Engineer: The target is a bacterial methylated-DNA-[protein]-cysteine S-methyltransferase DNA binding domain-containing protein: MNPQHAAFIAIVRTIPPGWVMSYGQVARAAGLPRHARRVGVALKQLPEGEEAPWWRVVSGEGRISARGLDGSDDLQRVLLQHEGVQFSAEGRIDLRRFAWG

The starting antibody Fv, numbered sequentially along each chain, is: VH: EVQLLESGGGLVQPGGSLRLSCAASGFSLTRSYMSWVRQAPGKGLEWVSSIYGSEGLTYYADSVKGRFTISRDNSKNTLYLQMNSLRAEDTAVYYCARFLGYGVRNPGNAFVWGQGTTVTVSS VL: QAVLTQPASLSASPGASASLTCTLRSGISVGQHSIYWYQQKPGSPPQYLLRYDSDSNKQQGSGVPSRFSGSKDASANAGILLISGLQSEDEADYYCMIFDPSGIVFGGGTKLTVL

Here is the predicted structure of the unmutated complex.
Amino acid sequence: MNPQHAAFIAIVRTIPPGWVMSYGQVARAAGLPRHARRVGVALKQLPEGEEAPWWRVVSGEGRISARGLDGSDDLQRVLLQHEGVQFSAEGRIDLRRFAWG
Amino acid sequence: EVQLLESGGGLVQPGGSLRLSCAASGFSLTRSYMSWVRQAPGKGLEWVSSIYGSEGLTYYADSVKGRFTISRDNSKNTLYLQMNSLRAEDTAVYYCARFLGYGVRNPGNAFVWGQGTTVTVSS
Amino acid sequence: QAVLTQPASLSASPGASASLTCTLRSGISVGQHSIYWYQQKPGSPPQYLLRYDSDSNKQQGSGVPSRFSGSKDASANAGILLISGLQSEDEADYYCMIFDPSGIVFGGGTKLTVL
């Protein structure tokens, strides 16, 4: 795993149940504030057998983006809801309430 | 080929215990949202329990909390349901099901069911 | 109050269309949920048909004919499974499902009879 990806994953592993971080927030916490898009890449390229709470990372607007036809948006929503994270009628998470750090 | 194969059903008295197994092949349980779903004779589908991740976020229907425990053994690629304090109302066909919501290469296979194993709780 | 309500039965003629509804309980918006559909024939496990969230976020099950499709009726707060060109083998039980904070929720099922 390259060092930037390892840094992002280390930050993501600190997010406790019931809390989220944005991709930008993870990148800033890792000391790589201009690399928010690479956070998503690191999470998708996690080696086989490795786990990180990828569902706790959301957009800067507090949204889950559709990621294709695999149902990963449904899974992310259900995992966050199981942890007590609330979505508005517009499908947004209030980051003032739920953002970690 | 992706397959789920349940076993361990049978006849048991009220208050007894059974352990169901679900052998998975063609995919890894590690990143799958795995569930047990049951169907009583002549009735609809009822969700029982789910597990996600190898070290296990677990979820239970209210009707089974405290009595049933979902688990998995990643070295055997096998999902389990330990059922204790069984009641007549637990009589059903028990299905193992996969919801594969992350990194699925063929989205049309996002939800797979086993063939079921029958549990009968009767005096 | 059931979370998902389906009519217990529906009959339609071969070659016609059937529209199967899955109504969400008041307080739960269909716009916030993907609706999953399953077919079950007697003596067999359920089979996944499709998922519908929106026209740009939907999925057809592997091998499921295109005459099966999903939609939503926001005014009725319902997901819809449309089966066009009905064939005798479409006679089955049909279940809808959503993910909910309490877990997975199924509707009670609709028995479709093709006369």

Analyst: All structures and effects here are a model's predictions, plausible but never measured.

Engineer: What does heavy-chain phenylalanine 99 to tyrosine do?

Analyst: Predicted binding is essentially unchanged, so phenylalanine stays. It has no consistent target contact, whereas tyrosine hydrogen-bonds to the target's Gly71 backbone and rests against Leu75. The contacts don't explain why this brings no gain.

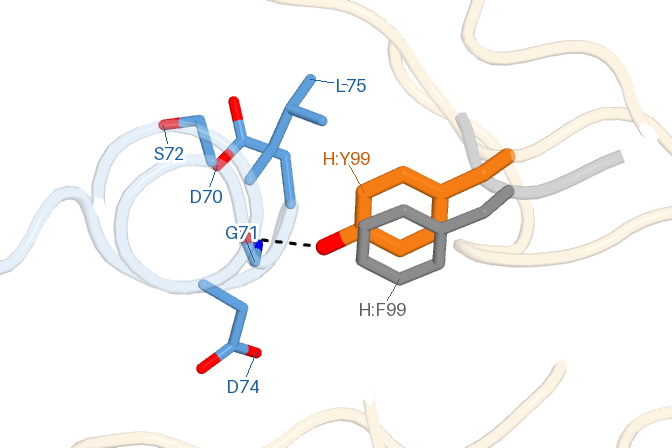
Heavy-chain phenylalanine 99 (gray) to tyrosine (orange), with target Gly71, Asp74 and Leu75 (blue). Only one of the repeated predictions is pictured each time, with dashes for its possible hydrogen bonds; the text follows the consensus of the predictions, so the two can differ.

Engineer: And heavy-chain tyrosine 52 to lysine?

Analyst: Predicted binding is much weaker. Tyrosine hydrogen-bonds to target Trp54 and lies against Trp55, Leu75 and Leu79, while lysine cannot be placed reliably. This hydrophobic patch probably tolerates a charge poorly.

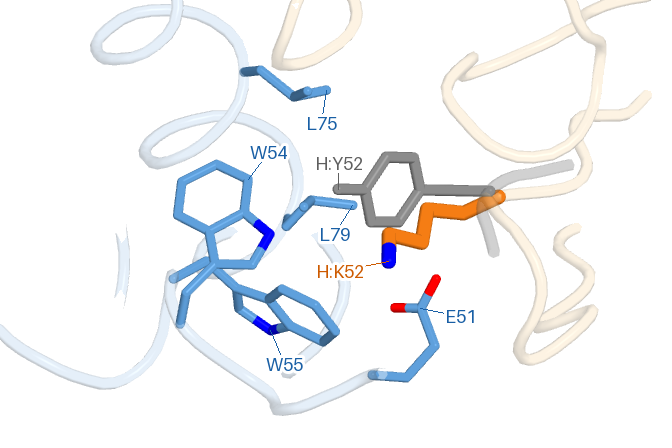
Heavy-chain tyrosine 52 to lysine, with target Trp54, Trp55, Leu75 and Leu79.

Engineer: What about heavy-chain tyrosine 52 to isoleucine?

Analyst: The predicted effect is neutral, and tyrosine remains. Of its target partners, isoleucine keeps only Leu79. Staying hydrophobic may suffice, perhaps helped by new packing elsewhere on target Glu51, Leu69 and Asp70.

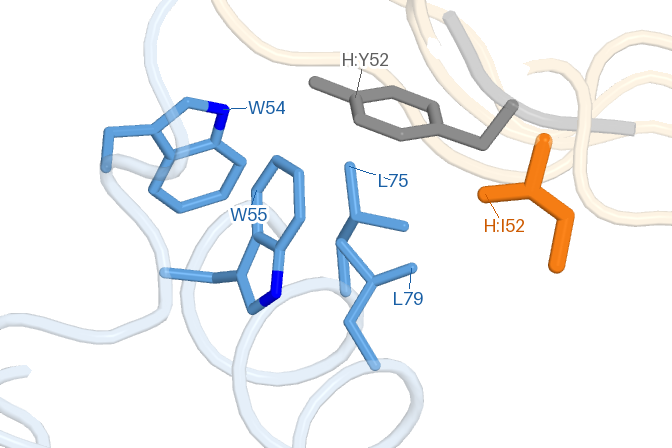
Heavy-chain tyrosine 52 to isoleucine, with target Trp54, Trp55, Leu75 and Leu79.

Engineer: How does light-chain proline 101 to isoleucine fare?

Analyst: It is predicted to improve binding and joins the incumbent, the best design so far. Both versions of this CDR-L3 residue touch target Gln81 and hydrogen-bond through their backbone to His82. Heavy-chain Ser54 gains packing against target Glu51, but the contacts offer no clear cause.

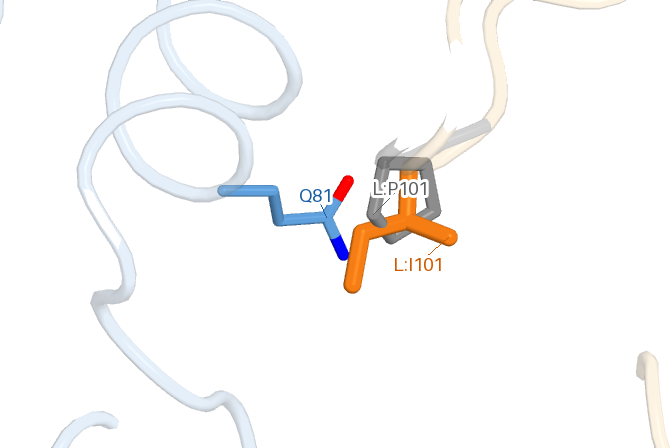
Light-chain proline 101 to isoleucine, with target Gln81.

Engineer: And heavy-chain phenylalanine 111 to tyrosine?

Analyst: The predicted effect is negative. This CDR-H3 phenylalanine has no stable target contact, and tyrosine only grazes target Asp70 and Gly71. The added hydroxyl may lose water without finding a partner.

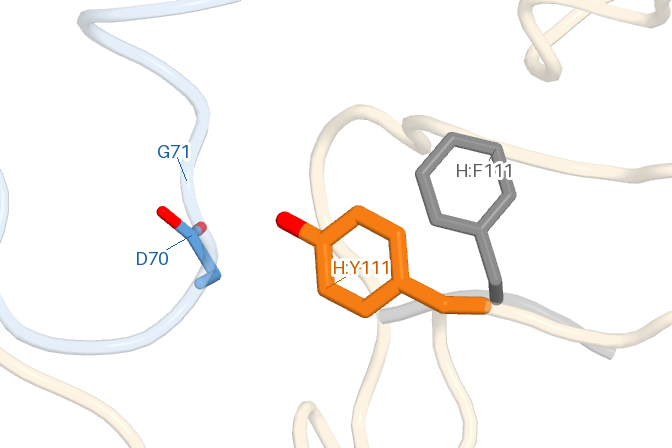
Heavy-chain phenylalanine 111 to tyrosine, with target Asp70 and Gly71.

Engineer: What happens with heavy-chain glycine 101 to asparagine?

Analyst: It is predicted to impair binding. Glycine brushes target Asp70 and Leu75, while asparagine makes no lasting contact. CDR-H3 may need glycine's small size or backbone freedom here.

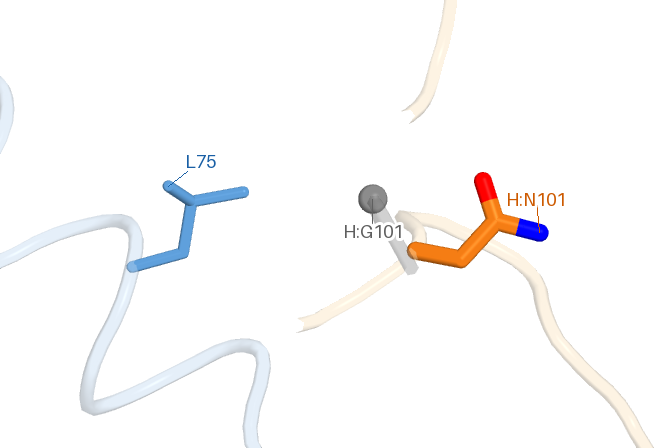
Heavy-chain glycine 101 to asparagine, with target Leu75.

Engineer: This round pairs heavy-chain serine 28 to asparagine with light-chain phenylalanine 99 to leucine. What follows?

Analyst: Predicted binding is stronger, and both enter the incumbent. Either residue at heavy-chain 28 only skims target Glu48. Leucine keeps phenylalanine's packing on target Asp74 and Val78 and adds Leu75, although heavy-chain Ser54 loses its hydrogen bonding to target Glu51. A branched side chain may fit this helix better, but this round cannot apportion credit.

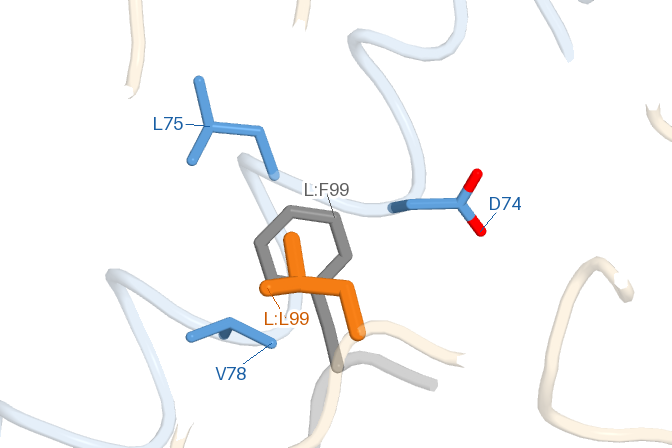
Light-chain phenylalanine 99 to leucine, with target Asp74, Leu75 and Val78.

Engineer: How about heavy-chain glycine 101 to asparagine with light-chain arginine 51 to lysine?

Analyst: Predicted binding is weaker. Asparagine replaces glycine's faint contacts with a backbone-to-backbone hydrogen bond to target Asp70. The framework arginine bonds to the target's Gly68 backbone and touches Gly71; lysine instead forms salt bridges with Asp73 and Asp74. Asparagine was already unfavorable alone, so lysine's own effect is unclear.

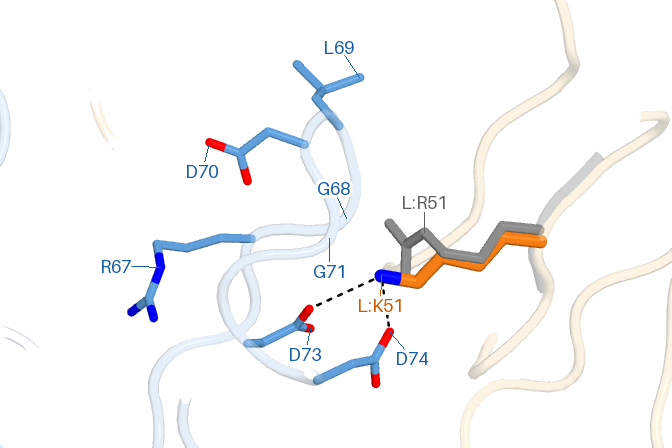
Light-chain arginine 51 to lysine, with target Gly68, Gly71, Asp73 and Asp74.

Engineer: What does reverting light-chain leucine 99 to phenylalanine do?

Analyst: The reversal is predicted to impair binding. Contact with target Leu75 disappears while Asp74 and Val78 remain covered, and light-chain Ser34 loses its backbone hydrogen bond to target Asp74. This isolates a benefit from leucine, plausibly its closer fit to the helix.

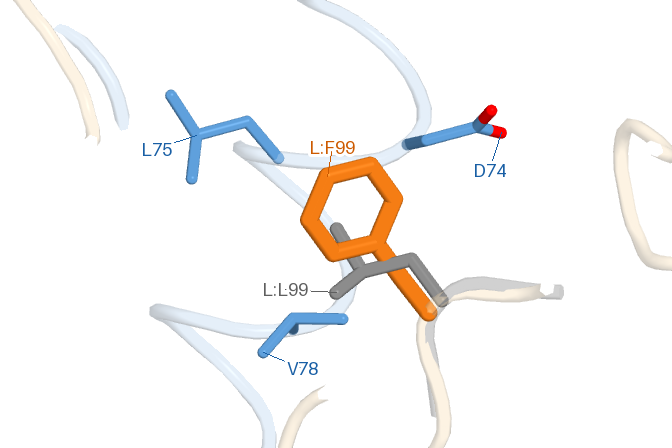
Light-chain leucine 99 to phenylalanine, with target Asp74, Leu75 and Val78.

Engineer: And light-chain leucine 99 to phenylalanine plus light-chain isoleucine 101 to arginine?

Analyst: The predicted effect is strongly negative. Phenylalanine retains only target Val78. Arginine still touches target Gln81 but loses isoleucine's packing and backbone hydrogen bond with His82. The drop exceeds that for phenylalanine alone, suggesting arginine adds harm.

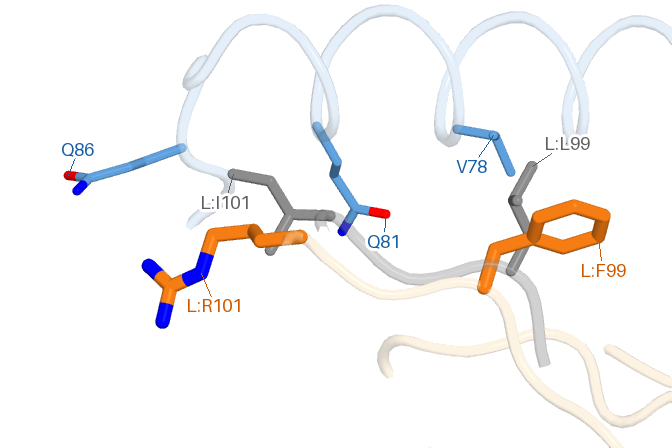
Light-chain leucine 99 to phenylalanine and isoleucine 101 to arginine, the old binder overlaid on the new pose, with target Val78, Gln81 and Gln86.

Engineer: What about light-chain isoleucine 101 to asparagine?

Analyst: Predicted binding weakens. Asparagine stays against target Gln81 and adds a hydrogen bond to it, but gives up His82. Both polar replacements lose the His82 bond that proline and isoleucine keep, so a nonpolar residue may seat this loop better.

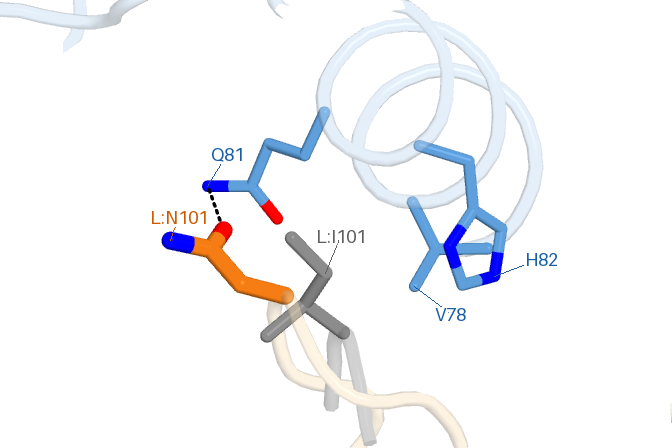
Light-chain isoleucine 101 to asparagine, with target Val78, Gln81 and His82.

Engineer: How do light-chain arginine 51 to isoleucine and light-chain leucine 99 to tyrosine fare together?

Analyst: They are predicted to impair binding severely. Isoleucine loses arginine's hold on target Gly68 and Gly71, and tyrosine, like phenylalanine, misses Leu75. Light-chain Asn57 also loses its hydrogen bond to target Asp73. Removing a positive charge near the aspartates and adding a bulky ring could both contribute.

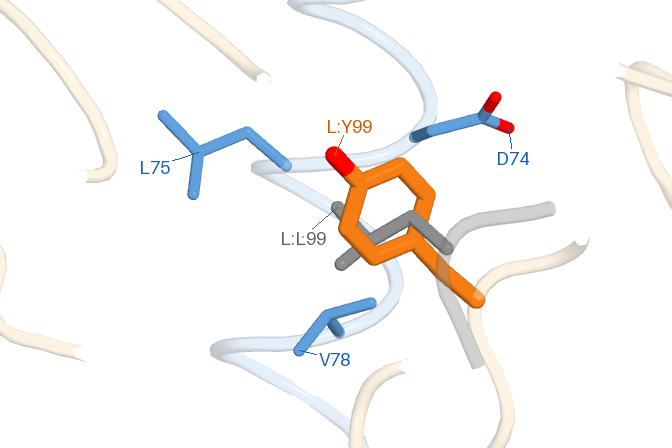
Light-chain leucine 99 to tyrosine, with target Asp74, Leu75 and Val78.

Engineer: And heavy-chain tyrosine 33 to arginine with heavy-chain tyrosine 52 to valine?

Analyst: Predicted binding is far weaker. Both tyrosines cover target Leu75, with Tyr52 also reaching the rest of that hydrophobic patch, and neither replacement has a dependable modelled position. Added charge and lost bulk are plausible causes, but cannot be separated.

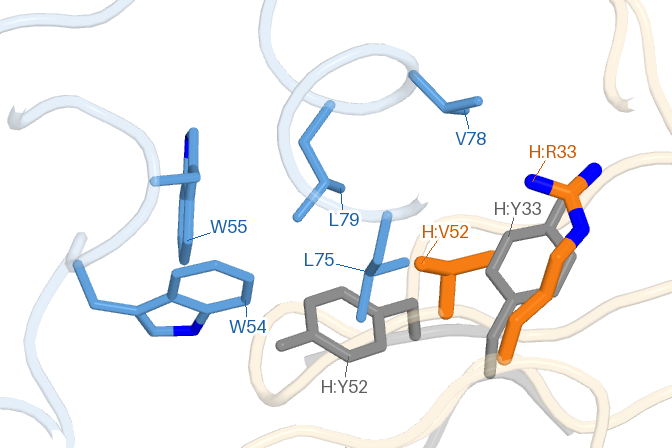
Heavy-chain tyrosine 33 to arginine and tyrosine 52 to valine, with target Trp54, Trp55, Leu75 and Leu79.

Engineer: What comes of heavy-chain glycine 108 to glutamate with light-chain glutamine 32 to serine?

Analyst: The pair's predicted effect is negative. Neither residue at heavy-chain 108 engages the target consistently. The CDR-L1 glutamine hydrogen-bonds to target Arg77 and the Ala89 backbone, whereas serine merely brushes Arg77. Shorter reach may hurt, as may extra negative charge facing an acidic site.

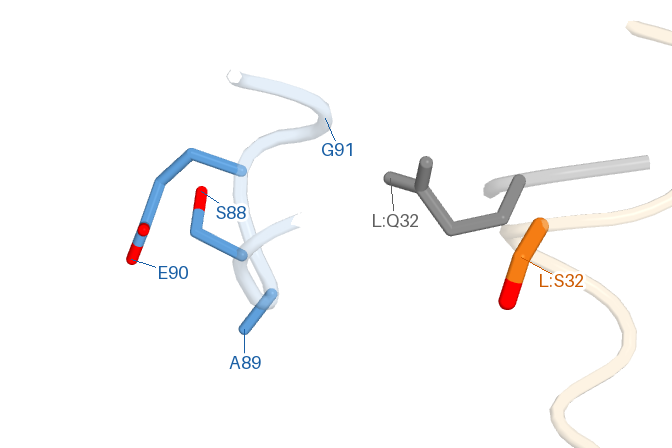
Light-chain glutamine 32 to serine, with target Ser88, Ala89 and Glu90.

Engineer: What about heavy-chain leucine 100 to phenylalanine?

Analyst: The predicted effect is positive, making this the incumbent. Leucine touches target Asp70, while phenylalanine lies against Gly71 and Leu75. Target Asp70 now gains a backbone hydrogen bond with heavy-chain Gly101 and packing from heavy-chain Ala110 and Phe111. The ring may settle CDR-H3 more snugly, outweighing losses such as heavy-chain Tyr52's contact with target Trp55.

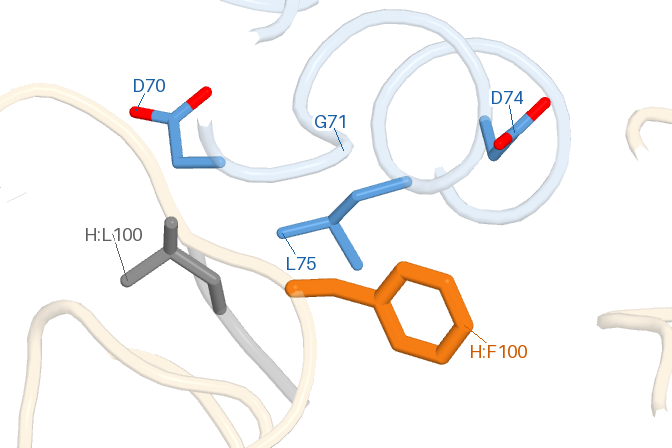
Heavy-chain leucine 100 to phenylalanine, with target Asp70, Gly71 and Leu75.

Engineer: And heavy-chain tyrosine 102 to leucine?

Analyst: Predicted binding is much weaker. Tyrosine spans target Leu43, Lys44, Trp54 and Ser72 and hydrogen-bonds to the Lys44 backbone. Leucine keeps only Trp54 and Ser72, probably because it lacks the ring's reach and the hydroxyl. Salt bridges elsewhere to target Glu51 and Asp73 also disappear.

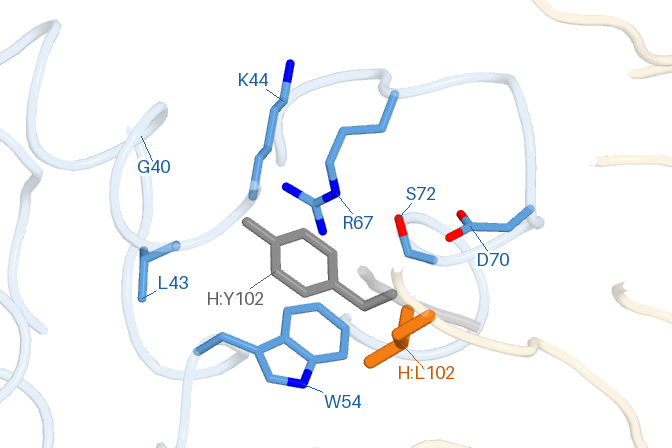
Heavy-chain tyrosine 102 to leucine, with target Leu43, Lys44, Trp54 and Ser72.

Engineer: Which design is best overall?

Analyst: The incumbent carrying heavy-chain Asn28 and Phe100 with light-chain Leu99 and Ile101. Its interface is confidently modelled, and its predicted binding is far stronger than the starting design's: VH: EVQLLESGGGLVQPGGSLRLSCAASGFNLTRSYMSWVRQAPGKGLEWVSSIYGSEGLTYYADSVKGRFTISRDNSKNTLYLQMNSLRAEDTAVYYCARFFGYGVRNPGNAFVWGQGTTVTVSS VL: QAVLTQPASLSASPGASASLTCTLRSGISVGQHSIYWYQQKPGSPPQYLLRYDSDSNKQQGSGVPSRFSGSKDASANAGILLISGLQSEDEADYYCMILDISGIVFGGGTKLTVL

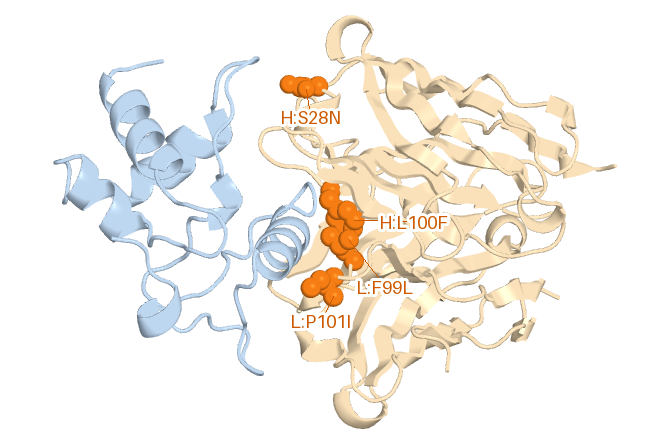
The final complex, with the target pale blue, the binder pale orange and the mutated side chains as orange spheres.

Engineer: So what does this target want from a binder?

Analyst: The predictions favor hydrophobic cover along the target helix bearing Leu75, Val78, Leu79 and His82. That means heavy-chain Tyr33 and Phe100, tyrosine or isoleucine at heavy-chain 52, and branched, nonpolar light-chain Leu99 and Ile101. They also favor tyrosine at heavy-chain 102 to reach target Leu43 and Lys44, and glycine at heavy-chain 101 beside target Asp70.

Polar partners surround this core in the model. Light-chain Arg51 pairs with target Asp73 and Asp74, heavy-chain Arg31 with target Glu51, and light-chain Gln32 with the target's Ala89 backbone. Heavy-chain Asn28 hydrogen-bonds to target Glu48, though none of these polar contributions is isolated.

The predictions argue against lysine at heavy-chain 52, asparagine at heavy-chain 101, leucine at heavy-chain 102, tyrosine at heavy-chain 111, aromatic rings at light-chain 99 and polar side chains at light-chain 101.